The binder, a nanobody, covers a mostly helical surface of a MarR family transcriptional regulator from Natrialbaceae. Small polar side chains and exposed leucine make up much of this patch, with charged residues at its edges. All structures and binding changes described here come from computation, and none has been observed experimentally.

Target sequence: MGTALVTMSSQKQRSEPRIEPIPDELDSAQAKLVYLCLEATGGATADDLGDLLAMKQLSILSLLNTLSSEDLIERRGEEYVVAN

Starting binder: QVQLVESGGGLVQAGGSLRLSCAASGFTISSLNMYWYRQAPGKEREWVAAIGPDGSETEYADSVKGRFTISRDNAKNTVYLQMNSLKPEDTAVYYCYVSSGPEYWGQGTQVTVSA

Computed backbone of the complex, before any changes:
Amino acid sequence: MGTALVTMSSQKQRSEPRIEPIPDELDSAQAKLVYLCLEATGGATADDLGDLLAMKQLSILSLLNTLSSEDLIERRGEEYVVAN
Amino acid sequence: QVQLVESGGGLVQAGGSLRLSCAASGFTISSLNMYWYRQAPGKEREWVAAIGPDGSETEYADSVKGRFTISRDNAKNTVYLQMNSLKPEDTAVYYCYVSSGPEYWGQGTQVTVSA
């Protein structure tokens, strides 16, 4: 009488980007959304953000100004990245 | 030399209106995006509204859409914020902002909305 072995290759492995908790100094939902998008992508241009979030460039630039003024992001050429 | 000066703030009851002005001096705003931000006590500064160089493009934070209107008069080198249907949540110091390479902030004007 044989023993049946059940091999579970087990848990589904999520391959989604790791995202840190949003800084608690951000109150605006729109600002949080832009910040999260930059964290998830590892960096993006204002054009990329507008396309990804379906937001007008003027709104994107306004929110980037907020995040930059709080030292939460930095500009590298035409891209914006989350600051350490 | 370069200045942004806000005015028009004050104390108003909920449901009331105020009109803010931002006068620029030392540079010309006609080719620049212009912005309003606000900061309530104990909170970080948040975006309120933005307007493109010729005034044809405007954008608003969701919390103020339908209540606030940004405008500009390039001949007077001035940007405005018409605030209607004010709520206590709108209580903050309101700042005018521009980036022309260098960034400039105004000194702010206090808006207080009482219940």
């Amino acid at each position: 009488m044989g023993t049946a072995l059940v091999t579970m290759s087990s848990q589904k492995q999520r391959s989604e980007p790791r995202i840190e908790p949003i800084p608690d100094e951000l109150d605006s939902a729109q600002a949080k959304l832009v910040y999260l998008c930059l964290e998830a992508t590892g960096g993006a241009t204002a054009d990329d953000l507008g396309d990804l979030l379906a937001m007008k460039q003027l709104s994107i630039l306004s929110l980037l100004n907020t995040l930059s003024s709080e030292d939460l992001i930095e500009r590298r050429g035409e891209e914006y990245v989350v600051a350490n | 030399q370069v200045q942004l000066v806000e005015s028009g703030g004050g104390l108003v009851q909920a449901g009331g209106s105020l009109r803010l002005s931002c006068a620029a001096s030392g540079f010309t705003i006609s080719s620049l995006n212009m912005y309003w931000y606000r900061q309530a006590p104990g909170k970080e500064r948040e975006w309120v509204a933005a307007i493109g160089p010729d005034g044809s493009e405007t954008e608003y934070a969701d919390s103020v859409k339908g209540r606030f209107t940004i405008s500009r008069d390039n001949a007077k080198n001035t940007v405005y914020l018409q605030m209607n249907s004010l709520k206590p949540e709108d209580t903050a110091v309101y700042y005018c902002y521009v980036s022309s390479g260098p960034e400039y902030w105004g000194q702010g004007t206090q808006v207080t909305v009482s219940a």

Residues are numbered sequentially along each chain, without an antibody numbering scheme. At the start, binder N33, A50 and E59 gather around target L58, while binder Y35, Y37 and W47 meet target S62. Farther along the helix, binder Y97 rests against target N65. Every mutation is made in the binder and compared with the working design, the best one so far.

## Trial 1: A50T and E57D

Both mutations are in CDR2, where A50 lies against target L58 and E57 only grazes it. Together they are expected to weaken the complex. The variant has no reliable modelled pose, so its contacts offer no explanation, and the loss cannot be assigned to either mutation. The starting binder remains the working design.

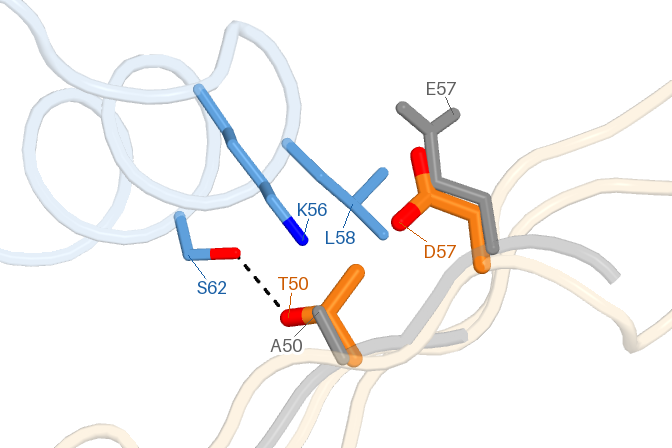
A50T and E57D near target K56, L58 and S62, with old side chains in gray, new ones in orange and target residues in blue. The close-ups each come from a single predicted structure, whose polar contacts are dashed; some don't hold up in repeat predictions, and the text doesn't count them.

## Trial 2: Y35E and E59D

Y35, in CDR1, touches target S62. E59, in CDR2, contacts target K56 and L58 and hydrogen-bonds to S59. This variant is predicted to bind far worse and is dropped. Its placement is uncertain, but exchanging a ring for a carboxylate could leave a poorly satisfied charge against the helix, and the shorter aspartate may not reach S59.

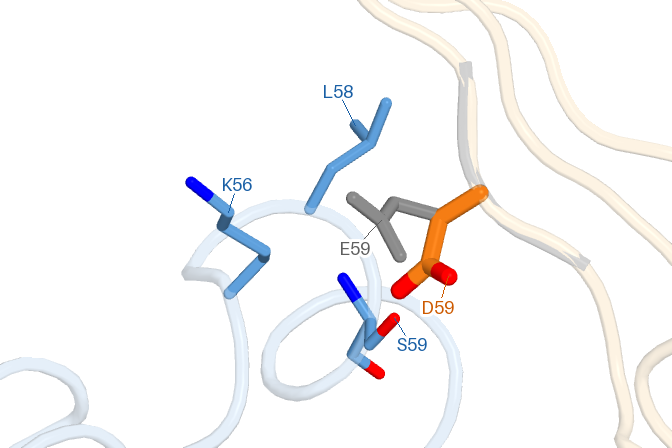
E59D beside target K56, L58 and S59, with the variant laid onto the earlier pose.

## Trial 3: Y97Q and E103I

In CDR3, Y97 rests on target N65, while E103 has no lasting contact. Judged against the working design, the pair improves predicted binding, and both are carried forward.

Q97 hydrogen-bonds to target N65 and S69, and I103 lies against target S68. An amide plausibly suits these polar neighbors, while isoleucine adds uncharged surface, though neither mutation is tested alone. Other contacts shift too. Binder Y35 reaches N65, and binder Y37 trades its hydrogen bond to the S62 backbone for bonds to the side chain and backbone of target T66. Binder E44 and W47 lose touch with target E25 and S59, respectively.

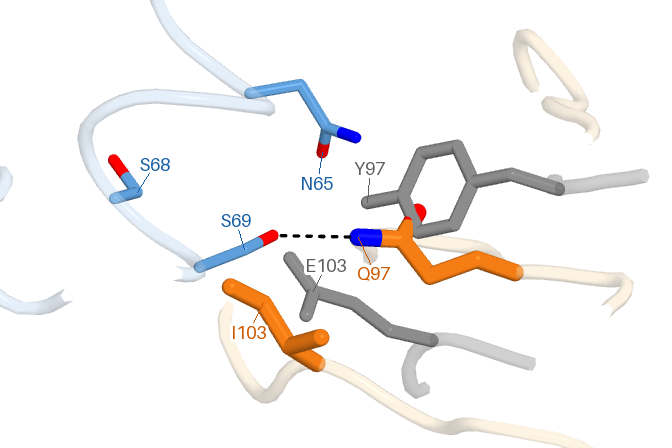
Y97Q and E103I with target N65, S68 and S69.

## Trial 4: Y35H and I103Q

Y35 now spans target S62 and N65, and I103 covers target S68. With these mutations, modelled binding drops sharply, and neither is kept. No dependable pose emerges. Both replacements are more polar than the originals, so either could cost useful packing against the helix.

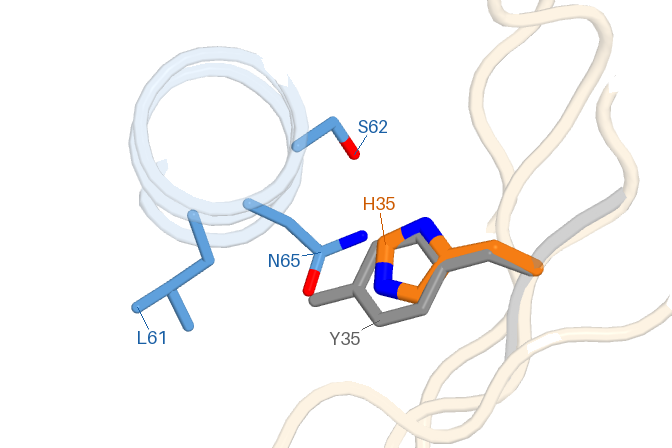
Y35H near target L61, S62 and N65, superposed on the earlier pose.

## Trial 5: Y35Q

This mutation alone replaces the ring that lies across target S62 and N65. Predicted recognition of the target is much poorer than in the working design, so Y35 stays. The variant cannot be placed with confidence, but the loss belongs to this position. Glutamine can still form hydrogen bonds, which suggests that what it lacks is tyrosine's broad, rigid face.

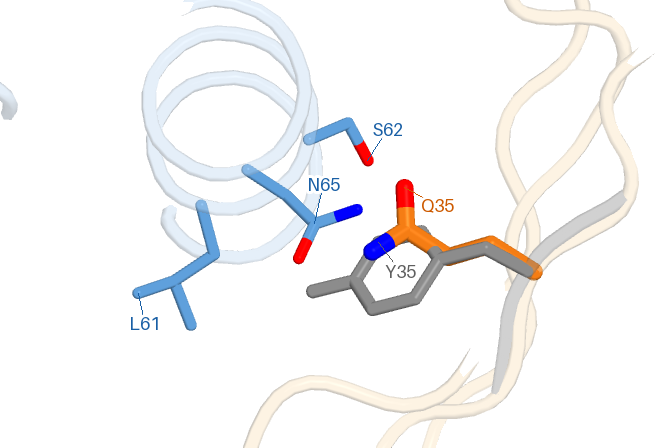
Y35Q near target L61, S62 and N65, laid onto the earlier pose.

## Trial 6: S99Q and S100T

These CDR3 serines sit at the rim, S99 brushing target N65 and S100 brushing target R75. With both mutations, the binder is predicted to hold the target more firmly, and this becomes the working design. Q99 makes only glancing contact with target N65, S68 and R75, and T100 has no steady partner. These contacts do not explain the gain, although a change in loop shape might.

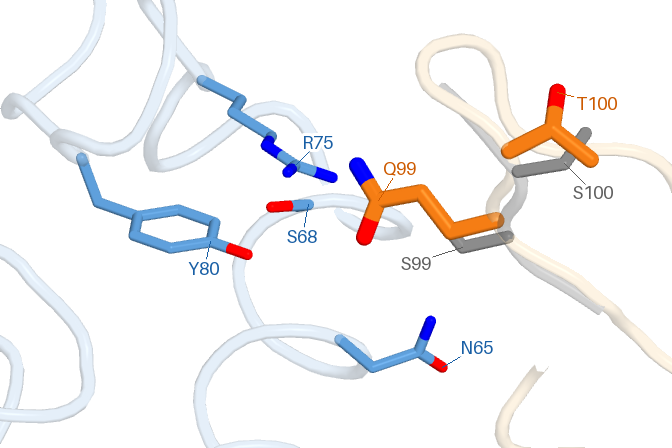
S99Q and S100T with target N65, S68, R75 and Y80.

## Trial 7: G101S

G101, in CDR3, has no persistent contact with the target. G101S is expected to weaken the complex greatly and is set aside. The serine finds no partner either. Although binder Q99 settles against target N65, binder Y35 loses that residue and binder Y37 loses its hydrogen bonds to target T66. Glycine may allow a backbone conformation that keeps the rest of the interface in register.

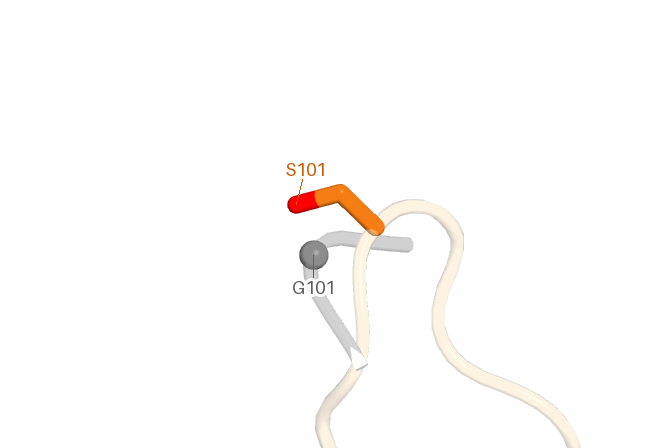
G101S, with the old binder laid onto the new pose and no target residue close enough to draw.

## Trial 8: E57I and E59Q

E57 skims target L58, while E59 touches L58 and hydrogen-bonds to target S59. The variant is predicted to bind much worse, so both glutamates remain. These mutations remove negative charge from CDR2 near target K56, which might matter, but without a trustworthy pose the cause is unresolved.

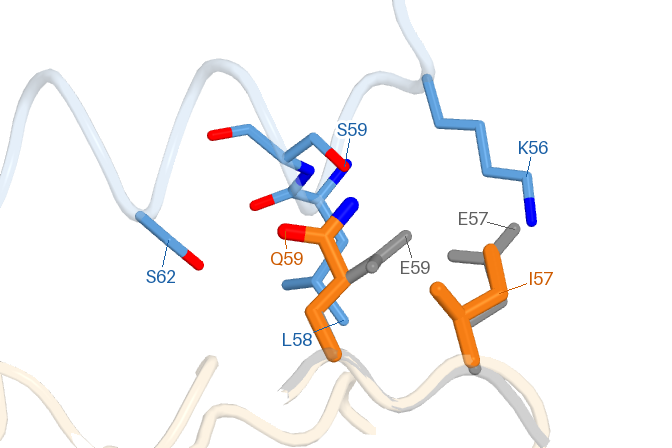
E57I and E59Q near target K56, L58, S59 and S62, superposed on the earlier pose.

## Trial 9: N33R and I51F

N33, in CDR1, lies against target L58, which I51 in CDR2 scarcely reaches. Judged against the working design, the pair greatly diminishes predicted binding and is discarded. No convincing pose is found. Both new side chains are larger, so arginine might crowd L58, or phenylalanine might disturb the binder's own packing beneath CDR2.

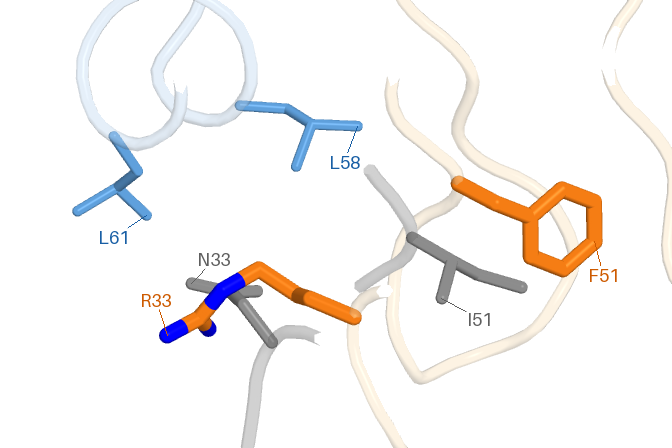
N33R and I51F with target L58 and L61.

## Trial 10: Y35V and T58L

Y35 contacts target S62 and N65, and binder T58 lightly touches target L58. Modelled binding falls steeply with this pair, leaving the working design unchanged. The variant's position on the target is uncertain. Valine is hydrophobic but probably too short to replace the ring, although T58L may share in the loss.

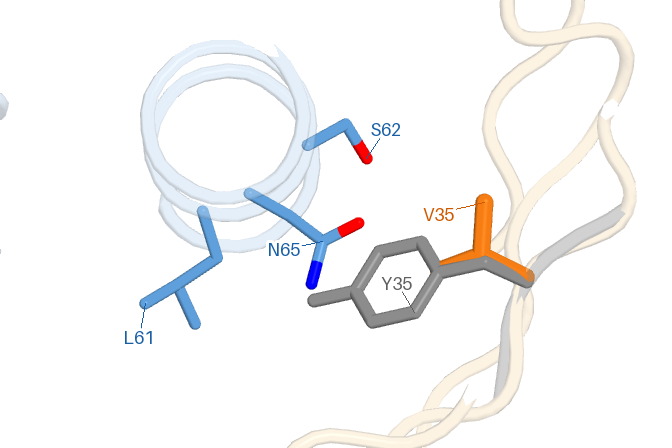
Y35V near target L61, S62 and N65, laid onto the earlier pose.

## Trial 11: A50T

A50, which lies against target L58, is now mutated by itself. Predicted recognition improves over the working design, and T50 is carried forward.

T50 keeps the L58 contact and adds a hydrogen bond to target S62, while binder Y35 loses its contact with S62. Threonine seems well matched to a spot between a leucine and a serine, offering a methyl group and a hydroxyl in little space. The loss in trial 1 may therefore have come from E57D or the combination, though the surrounding design has changed since then.

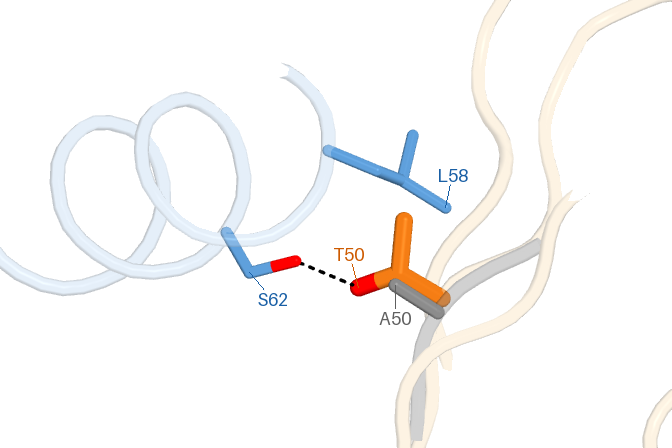
A50T with target L58 and S62.

## Trial 12: G101K

In the current working design, G101 just grazes target R75. With G101K, the binder is predicted to hold the target far less firmly, and the glycine stays. There is no reliable pose to inspect. Lysine could be repelled by R75, but uncharged serine also fares badly here, so a need for glycine's small size or flexibility better fits both results.

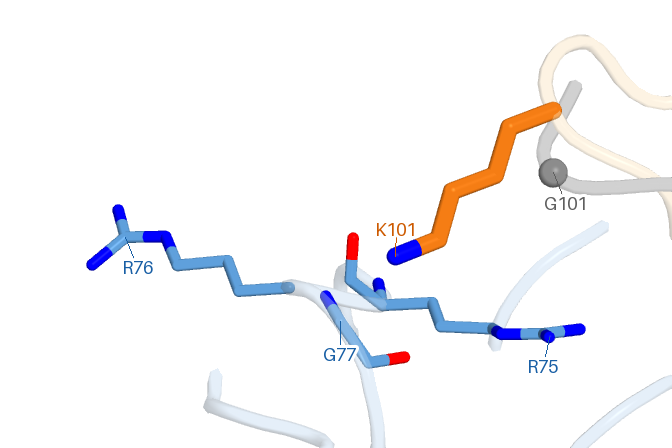
G101K near target R75, R76 and G77, superposed on the earlier pose.

## Trial 13: T50D

T50 touches target L58 and hydrogen-bonds to target S62. T50D is expected to weaken the complex severely and is not kept. The variant cannot be confidently positioned. Alanine is tolerated here and threonine does better, so the likely problem is a charge that must shed water to sit beside leucine.

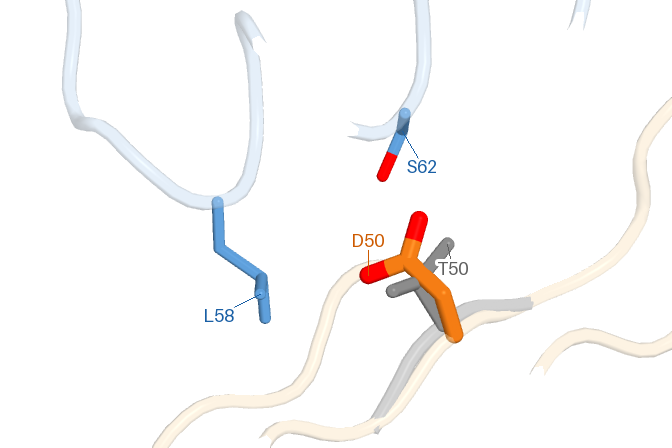
T50D beside target L58 and S62, laid onto the earlier pose.

## Trial 14: Q97L and I103N

Q97 hydrogen-bonds to target N65, and I103 lies across target S68 and S69. This variant is predicted to bind far worse, so both original residues stay.

L97 touches N65 but cannot hydrogen-bond through its side chain, and N103 makes only faint contact with N65. Binder Y35 slips from N65 back to target S62, and binder Y37 returns from target T66 to the S62 backbone. A new salt bridge between binder K43 and target D27 does not compensate. Swapping the polar and hydrophobic roles appears to undo the arrangement reached in trial 3, though the two effects cannot be separated.

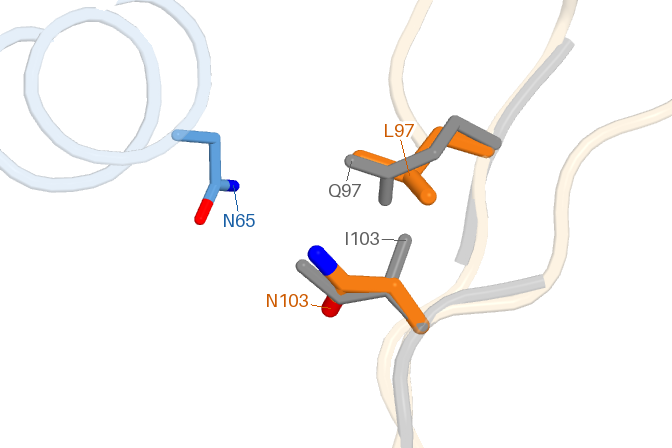
Q97L and I103N with target N65, the old binder laid onto the new pose.

## Trial 15: Y35T and E59Q

Y35 rests on target N65, while E59 contacts target L58 and hydrogen-bonds to S59. Judged against the working design, these mutations greatly reduce predicted binding and are dropped. No firm pose emerges. Losing the ring could be enough to explain this, so the cost of E59Q remains unknown.

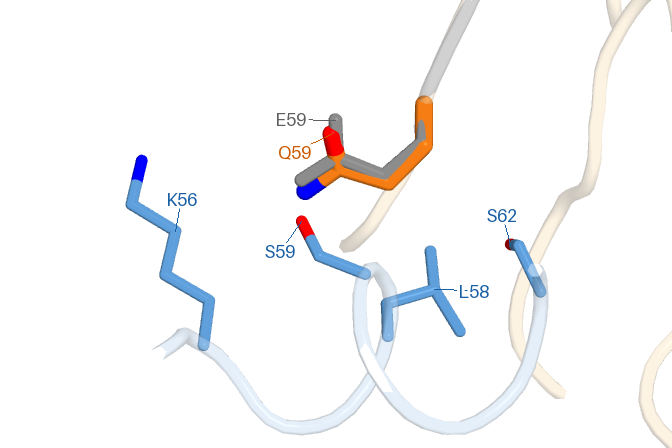
E59Q near target K56, L58, S59 and S62, superposed on the earlier pose.

## Trial 16: Y35F and E59V

These mutations again replace the tyrosine against target N65 and the glutamate against target L58 and S59. Modelled binding holds about steady, and the working design is retained. F35 still lies on N65, and V59 touches L58 but loses S59. Unless opposing effects cancel, both the tyrosine hydroxyl and the hydrogen bond to S59 appear dispensable.

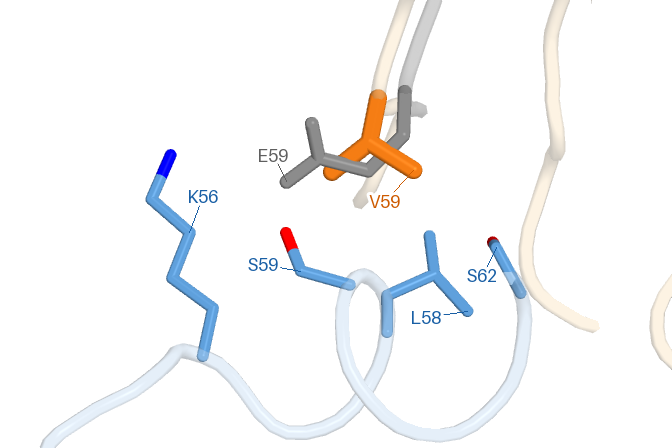
E59V with target K56, L58, S59 and S62.

## Trial 17: Y35K and E59L

Y35K replaces the ring beside target N65, and E59L replaces the partner of target L58 and S59. Predicted recognition is far poorer than in the working design, and neither is kept. The pose is unresolved. Since valine is tolerated at position 59, the flexible, charged lysine is the likelier cause, though leucine may also fit poorly.

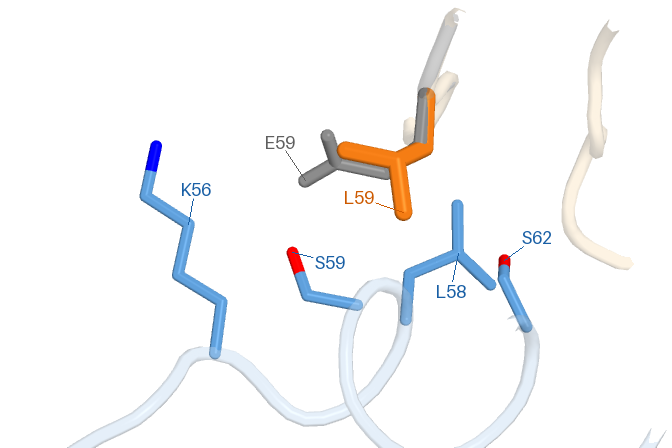
E59L near target K56, L58, S59 and S62, laid onto the earlier pose.

## The final design

The best design is the one from trial 11, carrying A50T, Y97Q, S99Q, S100T and E103I. It is predicted to bind far better than the starting binder, and its interface is modelled with confidence.

Final binder: QVQLVESGGGLVQAGGSLRLSCAASGFTISSLNMYWYRQAPGKEREWVATIGPDGSETEYADSVKGRFTISRDNAKNTVYLQMNSLKPEDTAVYYCQVQTGPIYWGQGTQVTVSA

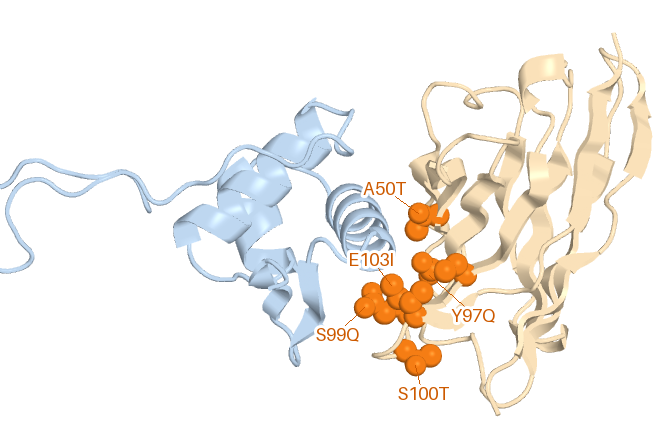
The final complex, with the target in pale blue, the binder in pale orange and side chains that differ from the start as orange spheres.

## What the target wants

The predictions favor a binder that follows the target helix from L58 to S69. At the L58 end, they favor a small, uncharged residue at binder position 50, with threonine touching L58 and hydrogen-bonding to target S62 beside binder W47. Position 59 also contacts L58 and accepts glutamate or, at least alongside F35, valine.

In the middle, they favor a large aromatic ring at position 35 against target N65, either tyrosine or apparently phenylalanine. Binder Y37, never mutated, hydrogen-bonds to target N65 and T66, and its T66 bonds disappear in two much weaker modelled complexes. At the far end, the favored pair is an amide at 97 for N65 and a hydrophobic side chain at 103 over target S68 and S69, with binder W105 also touching S69. Q99 and T100 help as a pair for reasons that remain unclear.

The predictions argue most directly against glutamine at 35, aspartate at 50 and replacing G101. Evidence from paired mutations also discourages other small or polar residues at 35, reversing the polarity of 97 and 103, and enlarging 33 and 51 together. Binder E44 remains close to the like charge of target E70, a possible repulsion that no trial tests.